A lone tyrosine, set among aspartates and small hydrophobic side chains, marks a largely helical site on a DUF309 domain-containing protein from Bacillaceae. The binder designed against it is a nanobody (VHH) of 116 residues.

The target sequence, which may be one domain of the protein: MCNLYPMSYYEFFISFNEGDYYTCHDLLEEIWLTDRQNLFIKGLLHLSVALYHYSYGNVKGARAMLLSSHTYLSNYEGVYWGIAVPEVVDYIDVCLTIISQLSAEEDCKDWDELPEFPRLYLNIRGEGEIF

The starting nanobody: QLQLVESGGGLVQAGGSLRLSCTASGSYKMAGWFRQGPGKEREFVAYIFAKRGNTYYADSVKGRFTISRDNAKNTLYLQMNSLKSEDTAVYYCAAVSSSSNYPLVWGKGTRVTVSS

The two are predicted to dock like this:
């Protein structure tokens, strides 16, 4: 197998684009456990956790993880591991802006009353795929 | 202080189109539109980032609404096509100043009414 990245990283893209953020957590954790100093993977892991928590109405947990993800991913200014990282950081800012409009108590109980986040779709940008 | 002035609201038949405008008095890093329908919470509609031009849409409007900007006029647009009665709302322009992370600056809003 001549893949540029771990197989679980490619699987992460599929699961993320399907909105299966729980599986995204598991896939990224596999990678992170072999390189715990990898802030990029940690940032993606926290984004996935945030989106998962938001889907169940845990706004406080989602906000904390979005802020954490923003911090880690802001260390990357271009395409890294096939992701245009600044666009992911911009997406996180949109989500945080949406959350900032909520007047509800932190442990919101009615998840169907939460505003939807826009969907983010990730596609691997391969520098070698064109050549 | 960043100020936002909306225009372009009005009455339109279902299936019709409107274009909303928002002129900004200063710089912002991202700007967009929220709306508040009768008896509903204010909800996100669309955003655009000034630096990269990337856009994000609520699922309910994706494919029907297009956000764009004219940098020379410092003006943001929302092209609304295939309008439905559920799009009836006050539409607010909102922006995050270049120097801030999350406090939104809001316009006064412009009313859009979609009749059946």
């Amino acid at each position: 197998m001549c893949n540029l990245y771990p197989m679980s990283y490619y699987e992460f893209f599929i699961s993320f684009n399907e909105g299966d953020y729980y599986t995204c957590h598991d896939l990224l954790e596999e990678i992170w456990l072999t390189d715990r100093q990898n802030l990029f993977i940690k940032g993606l892991l926290h984004l996935s956790v945030a989106l998962y928590h938001y889907s169940y109405g845990n706004v406080k947990g989602a906000r904390a993880m979005l802020l954490s993800s923003h911090t880690y991913l802001s260390n990357y200014e271009g395409v890294y591991w096939g992701i245009a990282v600044p666009e992911v950081v911009d997406y996180i800012d949109v989500c945080l802006t949406i959350i900032s409009q909520l007047s509800a108590e932190e442990d919101c109980k009615d998840w169907d009353e939460l505003p939807e986040f826009p969907r983010l779709y990730l596609n691997i940008r391969g520098e070698g795929e064109i050549f | 202080q960043l100020q936002l002035v909306e225009s372009g609201g009005g009455l339109v038949q279902a299936g019709g189109s409107l274009r909303l405008s928002c002129t900004a008095s200063g710089s912002y890093k991202m700007a967009g539109w929220f709306r508040q329908g009768p008896g509903k919470e204010r909800e996100f509609v669309a955003y655009i980032f000034a630096k990269r031009g990337n856009t994000y849409y609520a699922d309910s409007v994706k494919g029907r609404f297009t956000i764009s900007r004219d940098n020379a006029k410092n003006t943001l647009y929302l092209q609304m096509n295939s309008l439905k009665s559920e799009d009836t709302a006050v539409y607010y322009c909102a922006a995050v100043s270049s120097s801030s992370n999350y406090p939104l600056v809001w316009g006064k809003g412009t009313r859009v009414t979609v009749s059946s």

All structures and outcomes here are computed predictions, judged at the interface, and none has been measured. Residues are numbered sequentially along each chain, without an antibody numbering scheme.

At the start, the nanobody lies along the target helix that bears Asp90, Tyr91, Asp93, Val94, Thr97 and Gln101, and reaches Pro118 in a nearby loop. Every swap is made in the binder, and each mutant is compared with the parent sequence, meaning the best design up to that point.

The binder's Arg52 rests on the target's Pro86 and forms a salt bridge with Asp90, while its Leu104 lies against the target's Thr97. True or false: changing Arg52 to Tyr and Leu104 to Gln would cost the nanobody some predicted binding? True, and the loss is large, so the parent sequence stays. The mutant cannot be placed on the target with confidence. Losing either a charge pair or a hydrophobic contact could be responsible.

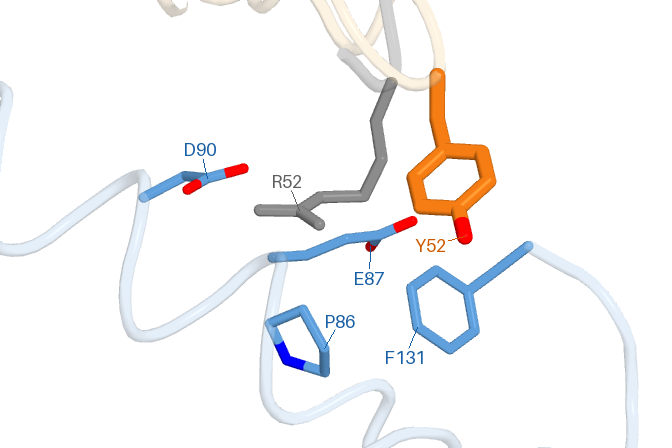
Arg52 to Tyr, with the old side chain in gray, the new one in orange, and the target's Pro86, Glu87, Asp90 and Phe131 in blue. Dashes in these pictures mark polar contacts in a single prediction; the text counts only contacts that most of the models share.

The binder's Pro103 has no lasting contact with the target. Is the Pro103 to Glu mutant predicted to be worse at binding than the parent sequence? No, it is better, and Glu103 is carried forward. The glutamate finds no steady partner either, but the binder's Asn54 now presses against the target's Asp90, and its Tyr102 against Thr97. The benefit seems indirect, perhaps because removing proline's rigid ring lets the loop settle differently.

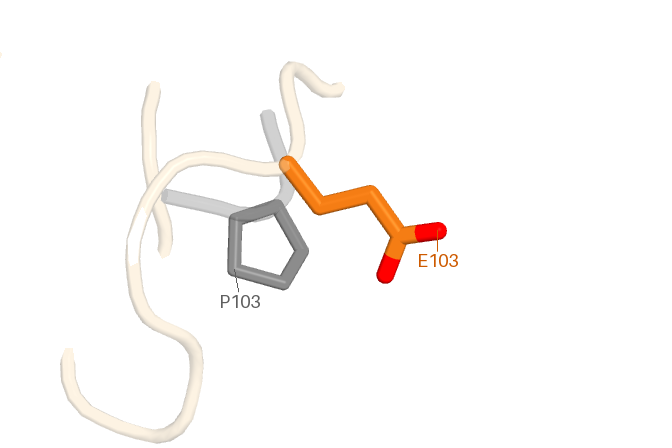
Pro103 to Glu, with no target residue near enough to be drawn.

The next mutant changes Asn54 to Ser and Val96 to Ile. The asparagine touches and hydrogen-bonds to the target's Asp90, and the valine only grazes Thr97. In terms of predicted binding, is this an improvement or a regression? A large regression, and neither swap is kept. Ser54 hardly reaches Asp90, while Ile96 settles on Thr97 and the binder's Tyr102 loses its contact there. The binder's Lys29 gains a salt bridge to the target's Asp93, and its Met30 meets Val94. The larger isoleucine may disturb the fit, but its effect cannot be separated from the serine's.

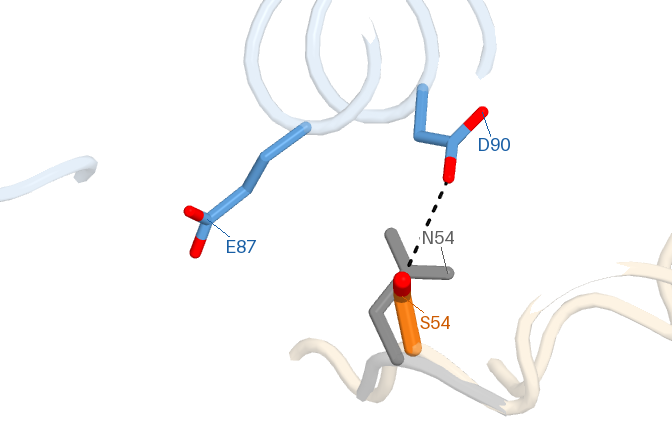
Asn54 to Ser, beside the target's Glu87 and Asp90.

The binder's Phe49 spreads across the target's Asp90, Asp93 and Val94, and its Leu104 now touches both Thr97 and Gln101. Does changing Phe49 to Ile and Leu104 to Pro strengthen or weaken the modelled complex? It strengthens it, and both swaps join the parent sequence. Ile49 touches only Asp90, and Pro104 just brushes the target's Thr97 and Ser100. The extra packing that the binder's Asn54 and Tyr102 had gained also disappears, so the contacts do not explain the improvement. A smaller side chain at 49 or a stiffer loop at 104 might help.

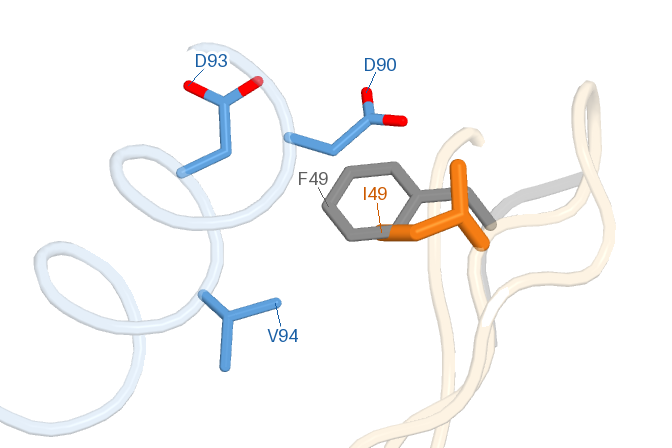
Phe49 to Ile, facing the target's Asp90, Asp93 and Val94.

Now take Ile49 to Leu together with Tyr102 to Trp. The isoleucine sits on the target's Asp90. The tyrosine lies against Asp93 and Leu96, hydrogen-bonds to Asp93 and makes a backbone hydrogen bond with Ser100. Would you judge that these swaps damage predicted binding? They do, severely, and both are dropped. Leu49 still meets Asp90, and Trp102 keeps the tyrosine's contacts while reaching the target's Leu67 and His70. The binder's Arg52 and Pro104 gain contacts too. Nothing here accounts for the loss, although the bulkier ring or leucine's different branching could introduce strain.

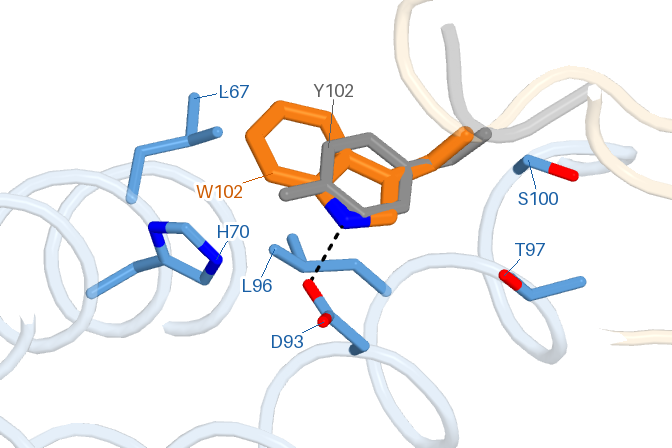
Tyr102 to Trp, among the target's Leu67, His70, Asp93, Leu96, Thr97 and Ser100.

The binder's Tyr47 covers the target's Val94 and Thr97, whereas its Asn101 has no steady partner. Does changing Tyr47 to Ile and Asn101 to Gly strengthen predicted binding? Yes, greatly, and this mutant becomes the parent sequence. Ile47 keeps Val94 and gives up Thr97, and Gly101 makes no lasting contact. A compact aliphatic side chain may suit the valine better, or glycine may let the loop bend more easily; neither swap can take the credit alone.

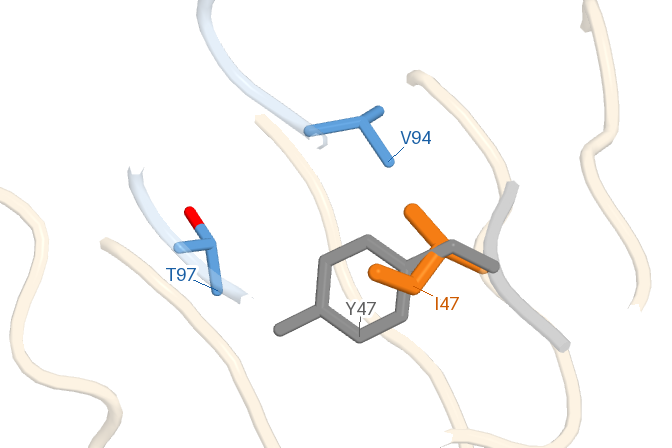
Tyr47 to Ile, next to the target's Val94 and Thr97.

The binder's Val96 skims the target's Thr97, and its Glu103 now lightly touches Ser100 and Gln101. True or false: changing Val96 to Leu and Glu103 to Gly is expected to cost some binding? True, so the parent sequence stands. Leu96 leans on the target's Asp93, and the binder's Lys29 and Phe34 gain contacts. However, its Tyr102 loses both packing and hydrogen bonding with Asp93, and its Asn54 loses the bond to Asp90. Leucine may crowd out the tyrosine, or another glycine may leave the loop too loose.

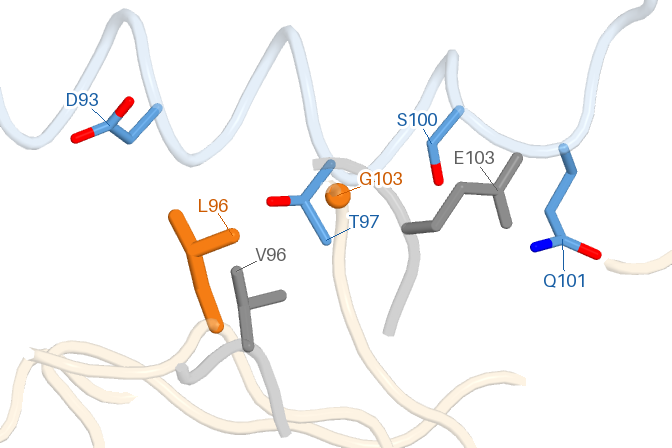
Val96 to Leu and Glu103 to Gly, with the target's Asp93, Thr97, Ser100 and Gln101.

The binder's Arg52 still lies on the target's Pro86 and pairs with Asp90. Is the Arg52 to Lys mutant computed to be worse at binding than the parent sequence? Yes, far worse, and arginine stays. Lysine makes only glancing contact with those two residues, and the binder's Asn54 loses its hydrogen bond to Asp90. Positive charge alone appears insufficient. Arginine's longer reach and flat guanidinium group probably let it pack and form the salt bridge at once.

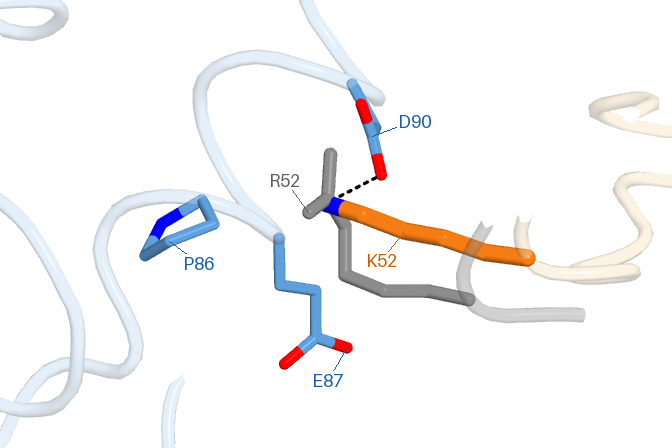
Arg52 to Lys, near the target's Pro86, Glu87 and Asp90.

The binder's Tyr56 nestles against a hydrophobic patch formed by the target's Tyr91, Val94 and Pro118. For modelled binding, is Tyr56 to His an improvement or a regression? A regression, and the swap is discarded. Histidine touches the same residues, and the binder's Met30 adds a contact with the target's Thr97, so no lost partner explains the result. The smaller, more polar ring probably covers the patch less well.

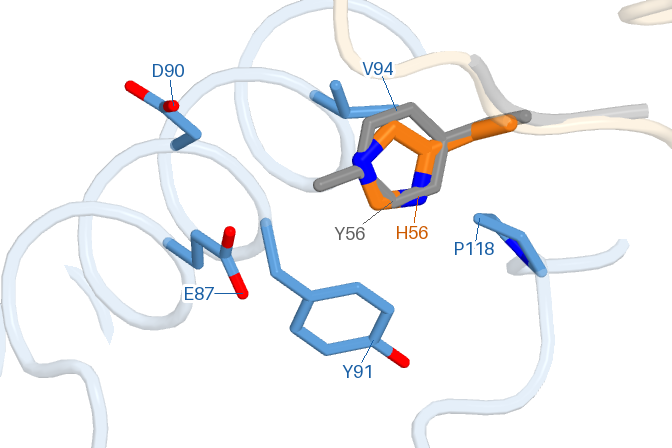
Tyr56 to His, with target residues including Tyr91, Val94 and Pro118.

The binder's Ile49 contacts the target's Asp90, and its Pro104 brushes Thr97, Ser100 and Gln101. Does changing Ile49 to Phe and Pro104 to Ala strengthen or weaken the predicted complex? It weakens it, leaving the parent sequence unchanged. Phe49 again spans Asp90, Asp93 and Val94, while Ala104 has no steady contact. Among other shifts, the binder's Met30 moves from Val94 to Thr97 and its Lys29 pairs with Asp93. The ring may displace its neighbours, or the loop may miss proline's stiffness.

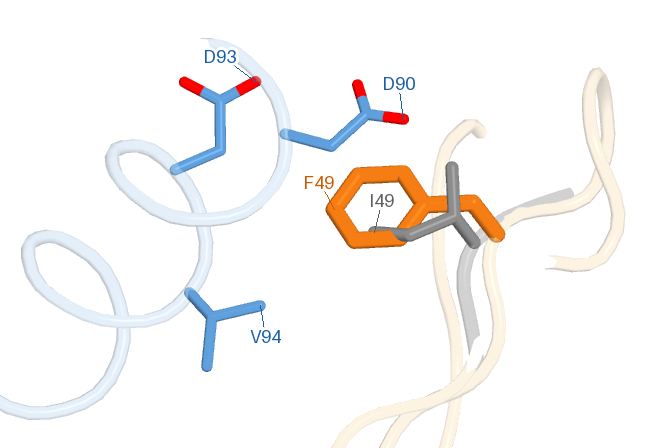
Ile49 to Phe, against the target's Asp90, Asp93 and Val94.

Another mutant pairs Ile49 to Phe with Glu103 to Pro, replacing the isoleucine on the target's Asp90 and the glutamate that skims Ser100 and Gln101. In your assessment, does this damage computed binding? It does, heavily, and the mutant is set aside. Phe49 regains its wider footprint, and the binder's Lys29, Met30 and Phe34 add contacts. Pro103 has no stable partner, and its neighbour Tyr102 loses its packing on the target's Asp93 and the backbone bond with Ser100. Since replacing this proline alone helped earlier, its return probably contributes by reshaping the loop.

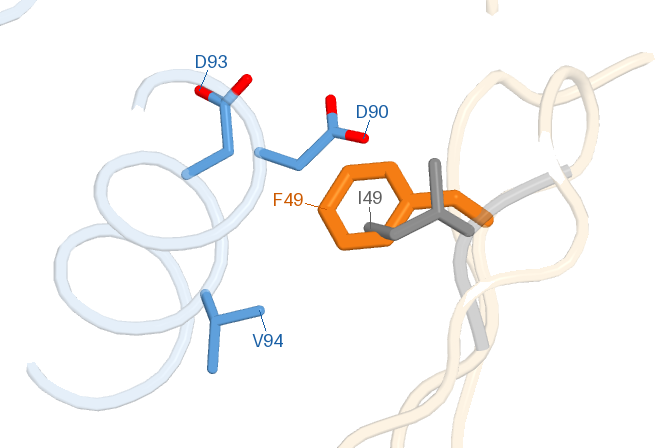
Ile49 to Phe, shown with Asp90, Asp93 and Val94 of the target.

The binder's Asn54 donates a hydrogen bond to the target's Asp90. Does Asn54 to Gly strengthen predicted binding? No, it stays about the same, and the parent sequence keeps asparagine. Glycine makes no lasting contact, which suggests that the bond is worth little or that added flexibility offsets its loss. The earlier setback with Ser54 and Ile96 is therefore hard to blame on this bond alone.

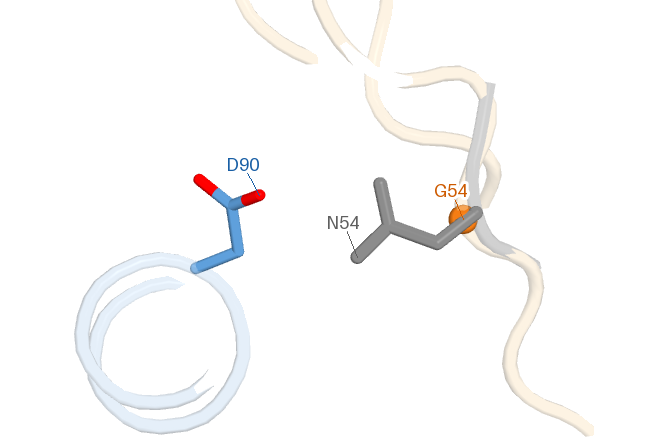
Asn54 to Gly, beside the target's Asp90.

The binder's Tyr102 lies on the target's Asp93 and Leu96, with a hydrogen bond to Asp93 and a backbone bond to Ser100. True or false: Tyr102 to Leu would sacrifice some modelled binding? True, and tyrosine is retained. Leucine still touches Asp93 and Leu96 but makes neither hydrogen bond, so hydrophobic contact alone seems inadequate. The bonds are no guarantee, though, since the double mutant containing Trp102 kept them and fared badly.

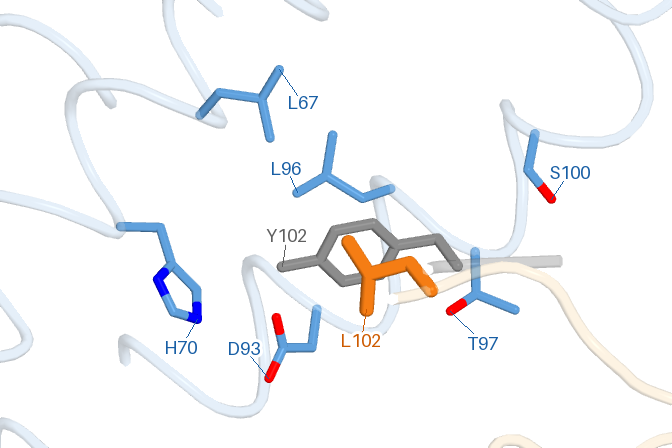
Tyr102 to Leu, with target residues including Asp93, Leu96 and Ser100.

Consider Tyr56 to Ile with Pro104 to His. The tyrosine covers the target's Tyr91, Val94 and Pro118, and the proline grazes Thr97, Ser100 and Gln101. Is this mutant expected to bind worse than the parent sequence? Yes, much worse, and it is not kept. No reliable arrangement of the complex emerges, so its contacts are unknown. Losing the ring at 56 is a plausible cause, given the result with histidine there, but the swap at 104 may also matter.

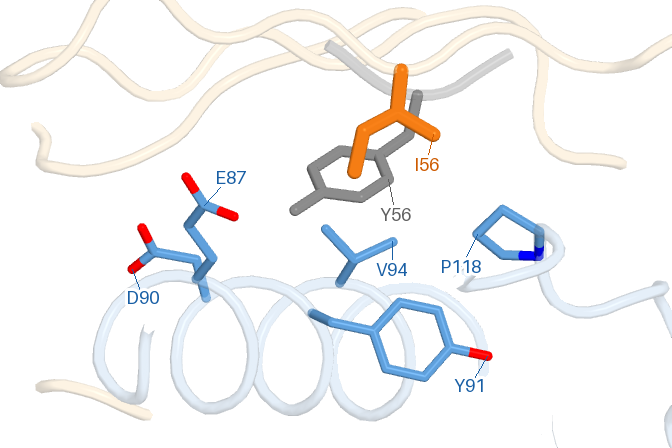
Tyr56 to Ile, with the target's Glu87, Asp90, Tyr91, Val94 and Pro118.

The binder's Ile49 rests on the target's Asp90, and its Glu103 just reaches Ser100 and Gln101. In predicted binding, is Ile49 to Pro with Glu103 to Tyr an improvement or a regression? A regression, so neither swap is adopted. Pro49 keeps the Asp90 contact and Tyr103 settles against Ser100, while the binder's Asn54 loses its hydrogen bond. That bond seemed dispensable, so the cost may instead come from proline distorting the backbone or from replacing the glutamate.

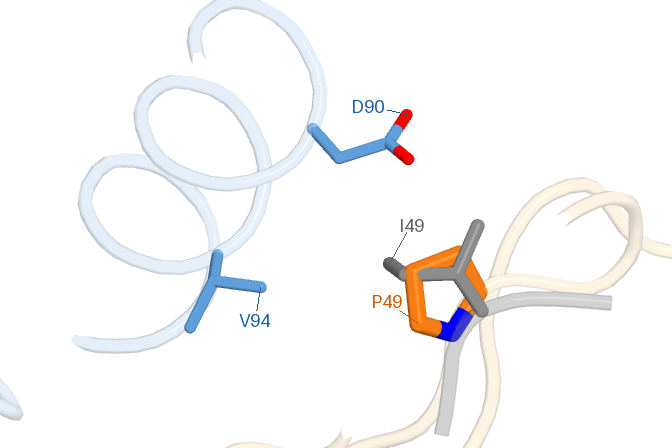
Ile49 to Pro, near the target's Asp90 and Val94.

The binder's Met30 lies across the target's Asp93 and Val94, while its Glu103 sits at the fringe of Ser100 and Gln101. Does changing Met30 to Phe and Glu103 to Pro strengthen or weaken the computed complex? It weakens it sharply, and the parent sequence holds. Phe30 trades Val94 for Thr97, and Pro103 has no steady contact. The binder's Phe34 gains contacts and its Tyr102 bonds to the backbone of Asp93, but the bonds from Asn54 to Asp90 and from Tyr102 to Ser100 vanish. Proline again accompanies a disturbed Tyr102, though the rigid ring at 30 may share the blame.

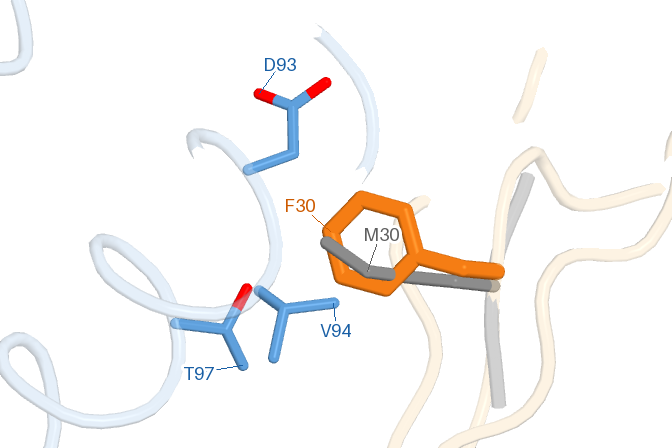
Met30 to Phe, facing the target's Asp93, Val94 and Thr97.

The binder's Lys29 only just reaches the target's Asp93. Would you judge that Lys29 to Arg damages predicted binding? It does not; the result is about level, and the parent sequence keeps lysine. Arginine forms a salt bridge with Asp93, but the attraction may be offset by the cost of shedding water and immobilizing a long side chain.

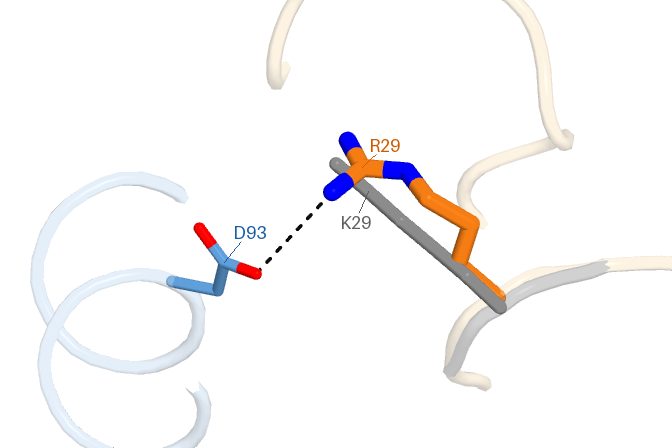
Lys29 to Arg, beside the target's Asp93.

The best design overall carries Tyr47 to Ile, Phe49 to Ile, Asn101 to Gly, Pro103 to Glu and Leu104 to Pro. It is predicted to bind far better than the starting nanobody, and its interface is modelled with confidence.

Its sequence: QLQLVESGGGLVQAGGSLRLSCTASGSYKMAGWFRQGPGKEREFVAIIIAKRGNTYYADSVKGRFTISRDNAKNTLYLQMNSLKSEDTAVYYCAAVSSSSGYEPVWGKGTRVTVSS

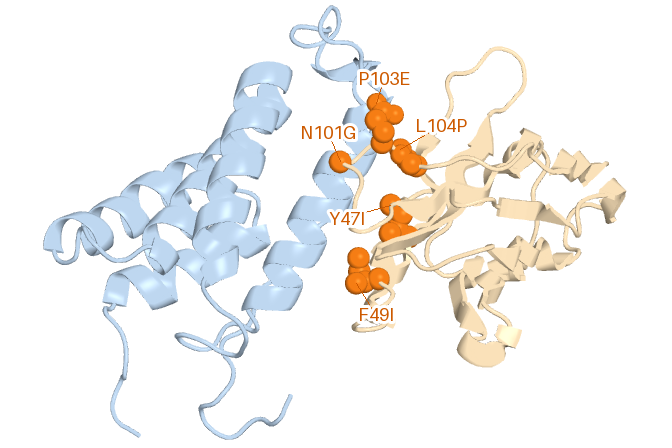
The whole final complex, with the target in pale blue, the binder in pale orange and the side chains that differ from the start as orange spheres.

Against this target, the predictions favor a binder that meets both the acidic and the hydrophobic parts of the helix. The clearest preferences are for arginine at 52 against the target's Pro86 and Asp90, tyrosine at 56 over Tyr91, Val94 and Pro118, and tyrosine at 102 to lie on Leu96 and hydrogen-bond with Asp93. Around them, the binder's Met30 covers the target's Asp93 and Val94, its Phe44 meets Ile98 and Pro118, and its Trp106 rests on Gln101.

The predictions also favor compact isoleucines at binder positions 47 and 49, and a loop with Gly101, Glu103 and Pro104, although only the glutamate's benefit was seen in isolation. Position 54 tolerates glycine, and position 29 accepts either lysine or arginine. The changes to avoid are replacing Arg52, even with lysine, shrinking Tyr56 or Tyr102, and restoring proline at 103. Extra bulk at binder positions 30, 49, 96 or 102 also deserves caution: it appeared only in double mutants, but these lost predicted binding even as they picked up new contacts.